Q: What is the target, and where does the binder sit?

A: It is a bacterial DUF218 domain-containing protein. The site combines a largely hydrophobic helical surface with polar and aromatic loops and some positive charges.

Q: The target's sequence is: MVSRLERLWRIPDRPPSEPDCFVIPSYALVSRTQPTAPTRAQIDLAIAWWRRFPSSVIIMSTGDNQHLGLPNSRVMVEYARANGVPDENLIEEDRSLTTYQNLLYSRRIVDQRRLQQPTLVTLDLYTRRAVATAHRMGWNDVCWLSVYSPGQPACGYKWLQTHSRGTILCYEVLAMALGKVLAWN

The starting design, a 70-residue helical minibinder, is: MEEKFKDIAYLFTRFFLYLNAKAKGIDLSEEKIEEFAEELKEKVEKKIDSFKDPDSILDLINEEIEEFLK

Co-folded model of the target and the binder:
């Protein structure tokens, strides 16, 4: 159920018309083998769109920002493979540690492969910050799709951030406020 | 801006520390909370020029809180 405050924080989708690329920044992992519910929801939505546009690629973005000994991208790729996505449609971006780096490194892949309509696929409460970050670096022609998910505690220090819709919203509001106050926008 | 940033880092640290401790059933004195928040404010200040986005700061704060509550 989406609360009134959550509805105010969400932003409208900017869906692609002919997507050739989906970019998924991780919303953390439960373990070395399991993405959180938000991360899985993002991947599930990208897979649903990929089925309609099967020549498209899905960039799984985020390195090892939870100190697990492997990048988030690896776990995300394995999840997508288990759900029927061929290896040739999956790309790991395994070095990013932050949203800024998620988008910077993914944009480099998009440019190198000459992909034309990249689309961010993000948890609904995270989309505002992800899009603002893309726009901050001059990536203005990107589309985006939001997906709902309940929270699920990630392992390690991200456990509270990911715990519930309420803690996710709190984190995202504070992250946006910090970015604006400190002139990172 | 520098002074405002330090105050914000202090407030965020206290907020996240309180929430983490409460959720784990750990009872912290106001004295310990204050001491930790002041120490973390200094760590954030030392790294202020290396931060590229809000995730860097918030991850530092929450990593330090996790270690502190062990």
């Amino acid at each position: 159920m989406v609360s009134r405050l959550e509805r105010l924080w969400r932003i409208p989708d900017r869906p692609p018309s002919e997507p050739d690329c989906f970019v998924i920044p991780s919303y953390a992992l439960v373990s070395r083998t399991q993405p959180t519910a938000p991360t899985r929801a993002q991947i599930d939505l990208a897979i649903a769109w990929w089925r309609r546009f099967p020549s498209s690629v899905i960039i799984m973005s985020t390195g090892d920002n939870q100190h697990l000994g492997l990048p988030n991208s690896r776990v995300m790729v394995e999840y997508a493979r288990a759900n029927g996505v061929p290896d040739e449609n999956l790309i790991e971006e395994d070095r990013s540690l932050t949203t800024y780096q998620n988008l910077l490194y993914s944009r480099r892949i998009v440019d190198q492969r000459r992909l034309q309509q990249p689309t961010l696929v993000t948890l609904d409460l995270y989309t505002r910050r992800a899009v603002a970050t893309a726009h901050r670096m001059g990536w203005n022609d990107v589309c985006w799709l939001s997906v709902y998910s309940p929270g699920q505690p990630a392992c390690g220090y991200k456990w509270l951030q990911t715990h519930s819709r309420g803690t996710i919203l709190c984190y995202e509001v504070l992250a946006m406020a910090l970015g604006k106050v400190l002139a990172w926008n | 801006m520098e002074e405002k940033f330090k105050d914000i880092a202090y407030l965020f640290t206290r907020f996240f520390l309180y929430l983490n401790a409460k959720a784990k059933g750990i009872d912290l004195s106001e004295e310990k909370i204050e001491e930790f928040a002041e120490e973390l404010k200094e760590k954030v200040e030392k790294k202020i020029d290396s931060f590229k986005d809000p995730d860097s700061i918030l991850d530092l704060i929450n990593e330090e809180i996790e270690e502190f509550l062990k």

How are its mutants judged?

A: Each is compared with the reference, the best design so far. All structures and verdicts on binding come from computation, not measurement.

Q: Binder P54, at the start of helix 3, rests against target A175, L178 and W184. What does P54M do?

A: Predicted affinity falls sharply. Methionine keeps A175 and W184, loses L178 and reaches target R129, M176 and G179. Compact, rigid proline probably seats this end of the helix better.

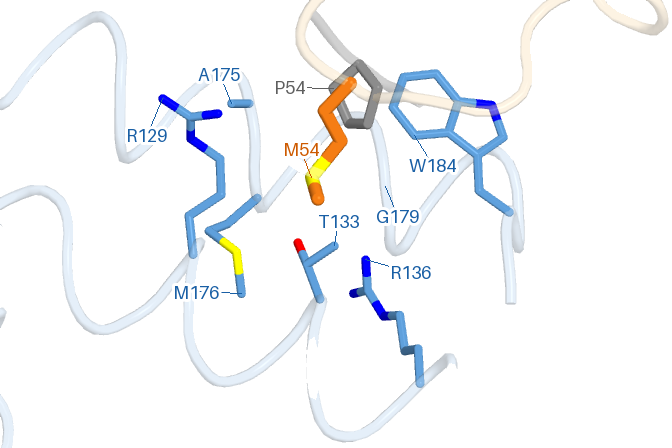
P54M, with the old side chain gray, the new one orange, and target residues including A175 and W184 blue. Dashes in these pictures mark polar contacts in a single prediction; some don't hold up in repeat predictions, and the text doesn't count them.

Q: In helix 1, binder F15 touches target C170 and L174. What about F15E?

A: There is a large fall in predicted affinity. Glutamate finds no lasting contact, probably because a charge suits this nonpolar patch poorly.

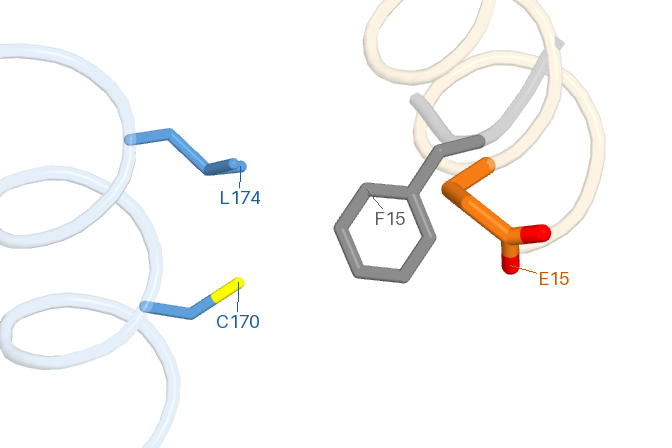
F15E beside target C170 and L174.

Q: Binder D55 touches target T98, hydrogen-bonds to T99 and Y171, and forms a salt bridge with R129. How does D55N fare?

A: Predicted affinity falls. Asparagine retains only a contact with Y171. Since it is similar in size, the network likely depends on aspartate's charged carboxylate.

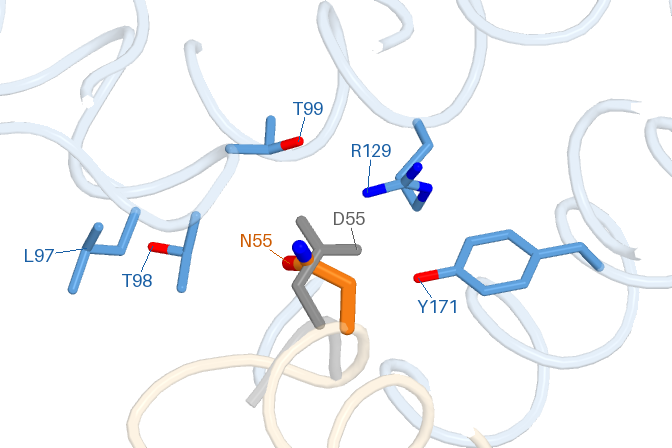
D55N with target T98, T99, R129 and Y171.

Q: Binder F12 lies against target L174 and L178. What happens with F12I?

A: Predicted affinity rises, and this mutant becomes the reference. Isoleucine meets the same leucines, so the contacts alone don't explain the gain; its smaller, branched shape may fit them better.

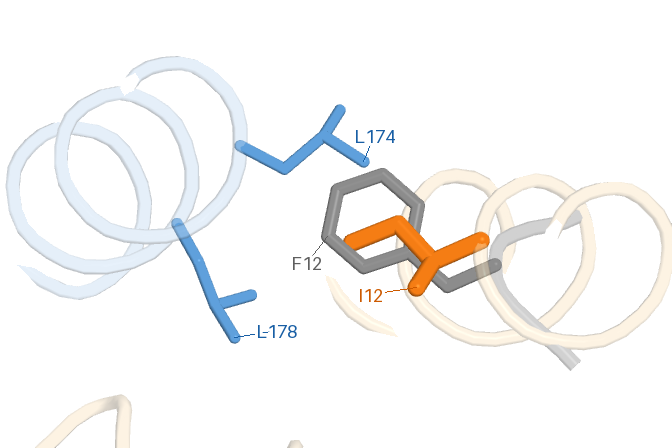
F12I next to target L174 and L178.

Q: In helix 3, binder I57 touches target L178 and W184, E66 touches target G156 and Y157 and hydrogen-bonds to the latter's backbone, and F68 has no stable partner on the target. What about I57V+E66N+F68R?

A: Predicted affinity holds about level, so the reference stays. V57 keeps only L178, N66 touches Y157 without the bond, and R68 remains off the interface. The lost contacts seem dispensable, though the changes could offset one another.

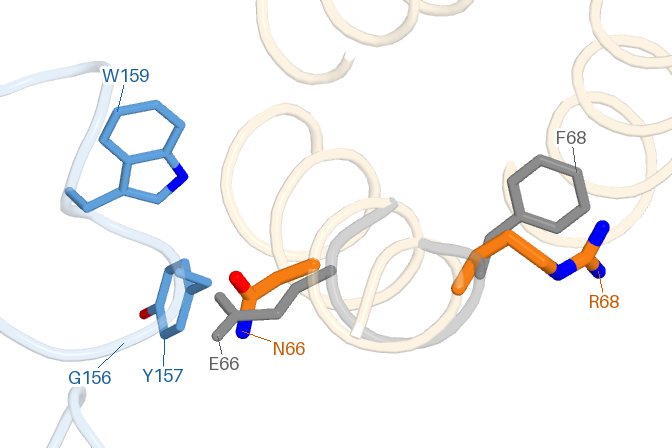
E66N and F68R, with target G156, Y157 and W159.

Q: Binder D59 touches target Y157 and makes a salt bridge with K158. What does D59N do?

A: It leaves predicted affinity essentially unchanged and is not kept. Asparagine retains Y157 without the bridge, suggesting that this charge pair contributes little.

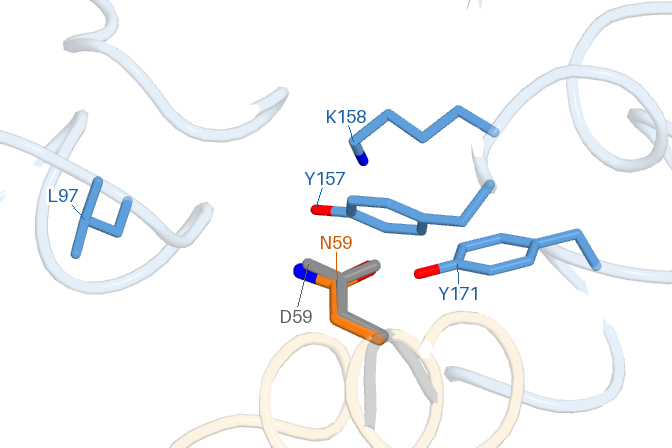
D59N near target Y157, K158 and Y171.

Q: And E66D, at the binder glutamate that meets target G156 and Y157?

A: Predicted affinity hardly moves, and the reference stands. The shorter aspartate still touches Y157 but loses G156 and the backbone hydrogen bond, which again look unimportant.

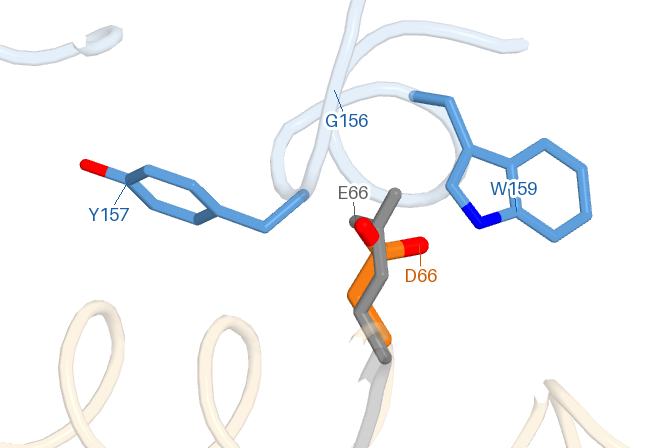
E66D beside target G156, Y157 and W159.

Q: Binder F51, in a loop, leans on target W184. How does F51W compare?

A: Here predicted affinity falls. Tryptophan makes no persistent target contact, perhaps because its larger ring cannot settle in the same space.

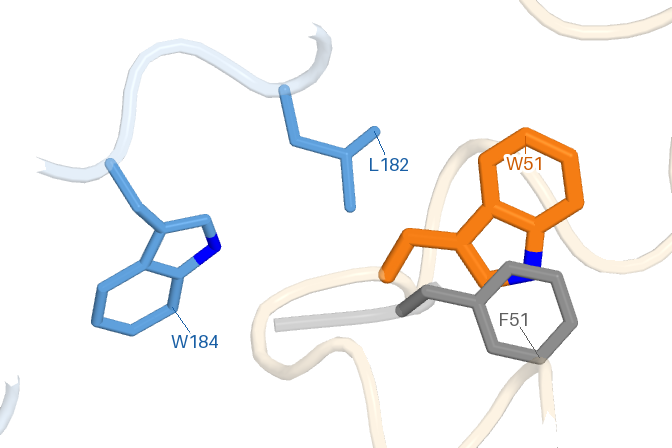
F51W with target L182 and W184.

Q: Binder N20 touches and hydrogen-bonds to target W159, S56 grazes target T98, and E63 touches target Y157 and hydrogen-bonds to H67. What comes of N20H+S56D+E63M?

A: Predicted affinity rises, and all three changes enter the reference. H20 keeps the W159 interactions and adds target L160, D56 still only grazes T98, and M63 keeps Y157 but loses the H67 bond. Elsewhere, binder I48 and K52 gain target L182 and Y100 respectively, and binder D53 forms a salt bridge with target R129. These additions may explain the gain, but no single change can be credited.

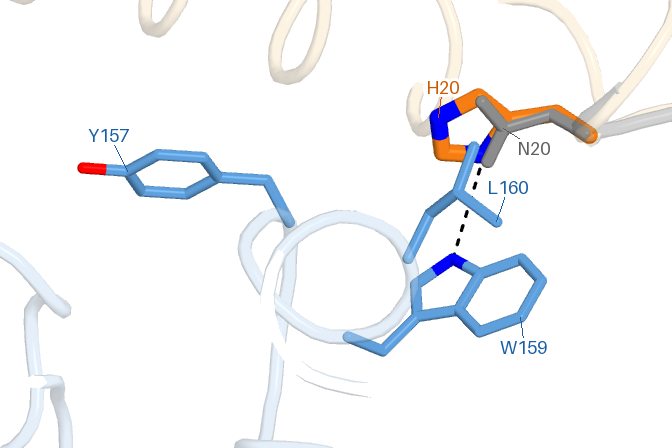
N20H near target Y157, W159 and L160.

Q: Binder F15 now touches target C170, F16 touches target L174, and K52 touches target Y100 while its backbone hydrogen-bonds to R136. What about F15W+F16H+K52R?

A: Predicted affinity falls. W15 and H16 only brush L174, and R52 keeps the backbone bond but loses Y100. Looser hydrophobic packing along helix 1 is a plausible cause, though the changes aren't separated.

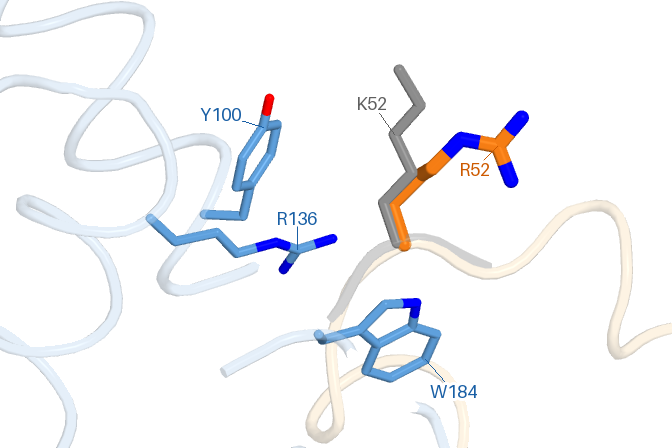
K52R with target Y100, R136 and W184.

Q: Binder N62 sits against target Y157. What does N62L do?

A: Predicted affinity is about the same, so N62 stays. Leucine meets target Y171 instead, apparently an even trade.

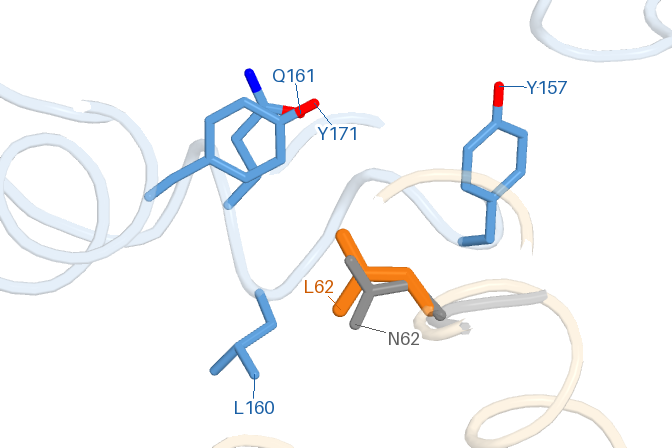
N62L among target Y157, L160, Q161 and Y171.

Q: Binder I8, in helix 1, touches target V181. How does I8M fare?

A: Predicted affinity rises, making this the reference. Methionine keeps V181 and adds target A177 and L178. Its longer, flexible side chain probably covers more of the hydrophobic helix.

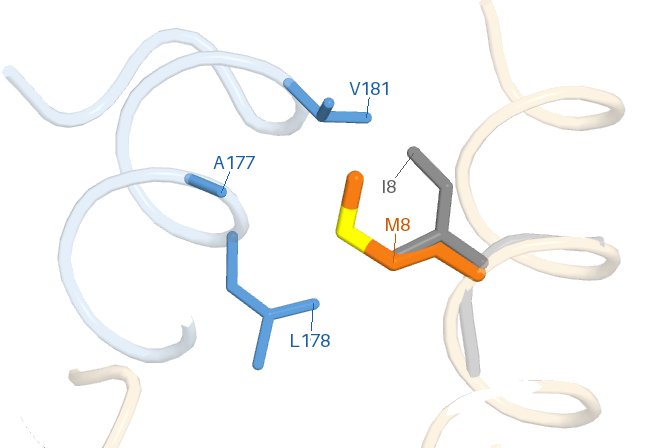
I8M beside target A177, L178 and V181.

Q: Binder F5 touches target L178 and L182, D55 holds its polar network, and L58 touches target Y171, A175 and L178. What happens with F5N+D55E+L58F?

A: The result is a fall in predicted affinity. N5 loses L178, E55 keeps the T99 bonds and R129 bridge but loses the Y171 bond, and F58 adds target L174. Binder M1, M8 and I12 also shed contacts, so helix 1 may sit less snugly. Which change is responsible is unclear.

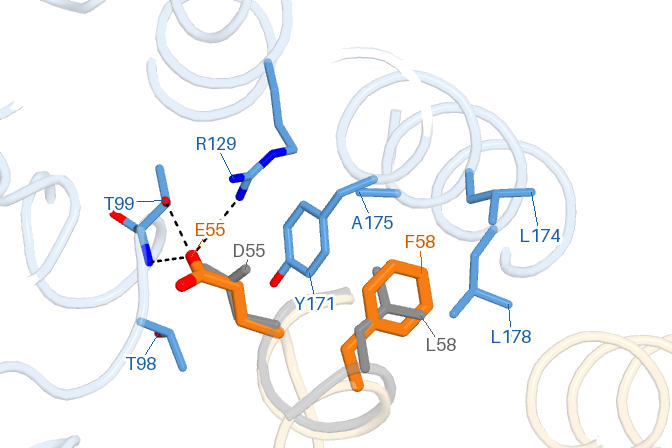
D55E and L58F, with target residues including T99, R129, Y171 and L174.

Q: Binder F15 meets target C170, K52 meets target Y100 and R136, and D59 now engages target Y157, K158 and Y171. What about F15R+K52R+D59S?

A: Predicted affinity falls steeply. R15 has no lasting contact, R52 only skims target R136 and W184, and S59 keeps just Y157. Binder D53 also loses its bridge to target R129. Given F15E, a charge at position 15 is a likely contributor, though the other changes may matter too.

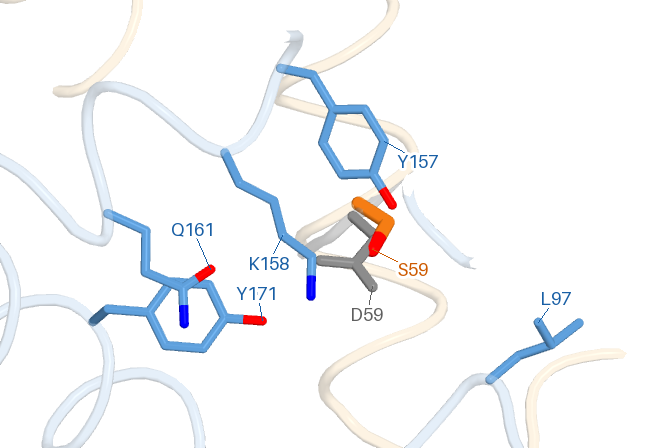
D59S near target Y157, K158 and Y171.

Q: And D55M, replacing the binder aspartate bonded to target T99, R129 and Y171?

A: Predicted affinity falls a long way. Methionine touches target R129, Q161 and Y171 but makes none of the polar bonds. As with D55N, contact alone seems unable to replace the carboxylate.

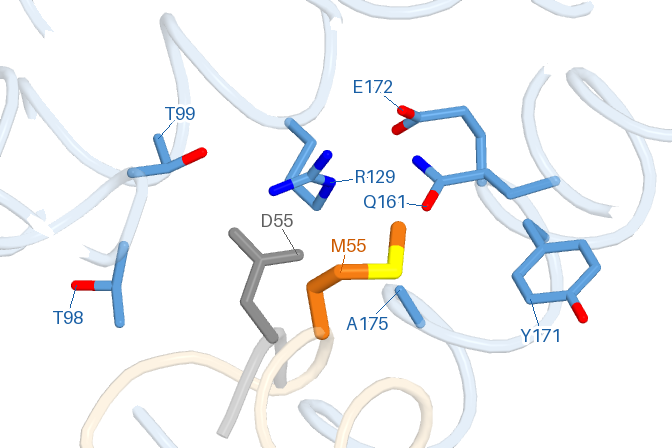
D55M with target residues including T99, R129, Q161 and Y171.

Q: Which design comes out best overall?

A: The one carrying I8M+F12I+N20H+S56D+E63M. Its predicted affinity is far above the start's, and its interface is modelled with confidence. Its sequence is: MEEKFKDMAYLITRFFLYLHAKAKGIDLSEEKIEEFAEELKEKVEKKIDSFKDPDDILDLINMEIEEFLK

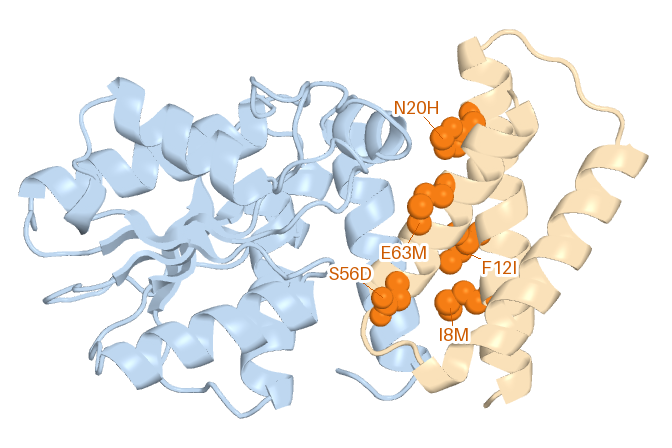
The final complex, with the target pale blue, the binder pale orange, and side chains that differ from the start as orange spheres.

Q: What does this target want from a binder?

A: The predictions favor a well-fitted hydrophobic face on binder helix 1, covering the target helix from C170 to L182: methionine at 8, isoleucine at 12 and phenylalanine at 15. Phenylalanines at binder 5 and 16 and histidine at 20, beside target W159 and L160, also appear suitable, though that evidence comes only from combined changes.

They also favor proline at binder 54 and aspartate at 55, whose carboxylate engages target T99, R129 and Y171. Binder positions 59, 62 and 66, near target Y157, are more forgiving, so a salt bridge or hydrogen bond is not automatically valuable. The predictions argue against a charge at 15, a neutral residue at 55, and extra bulk at 51 or 54.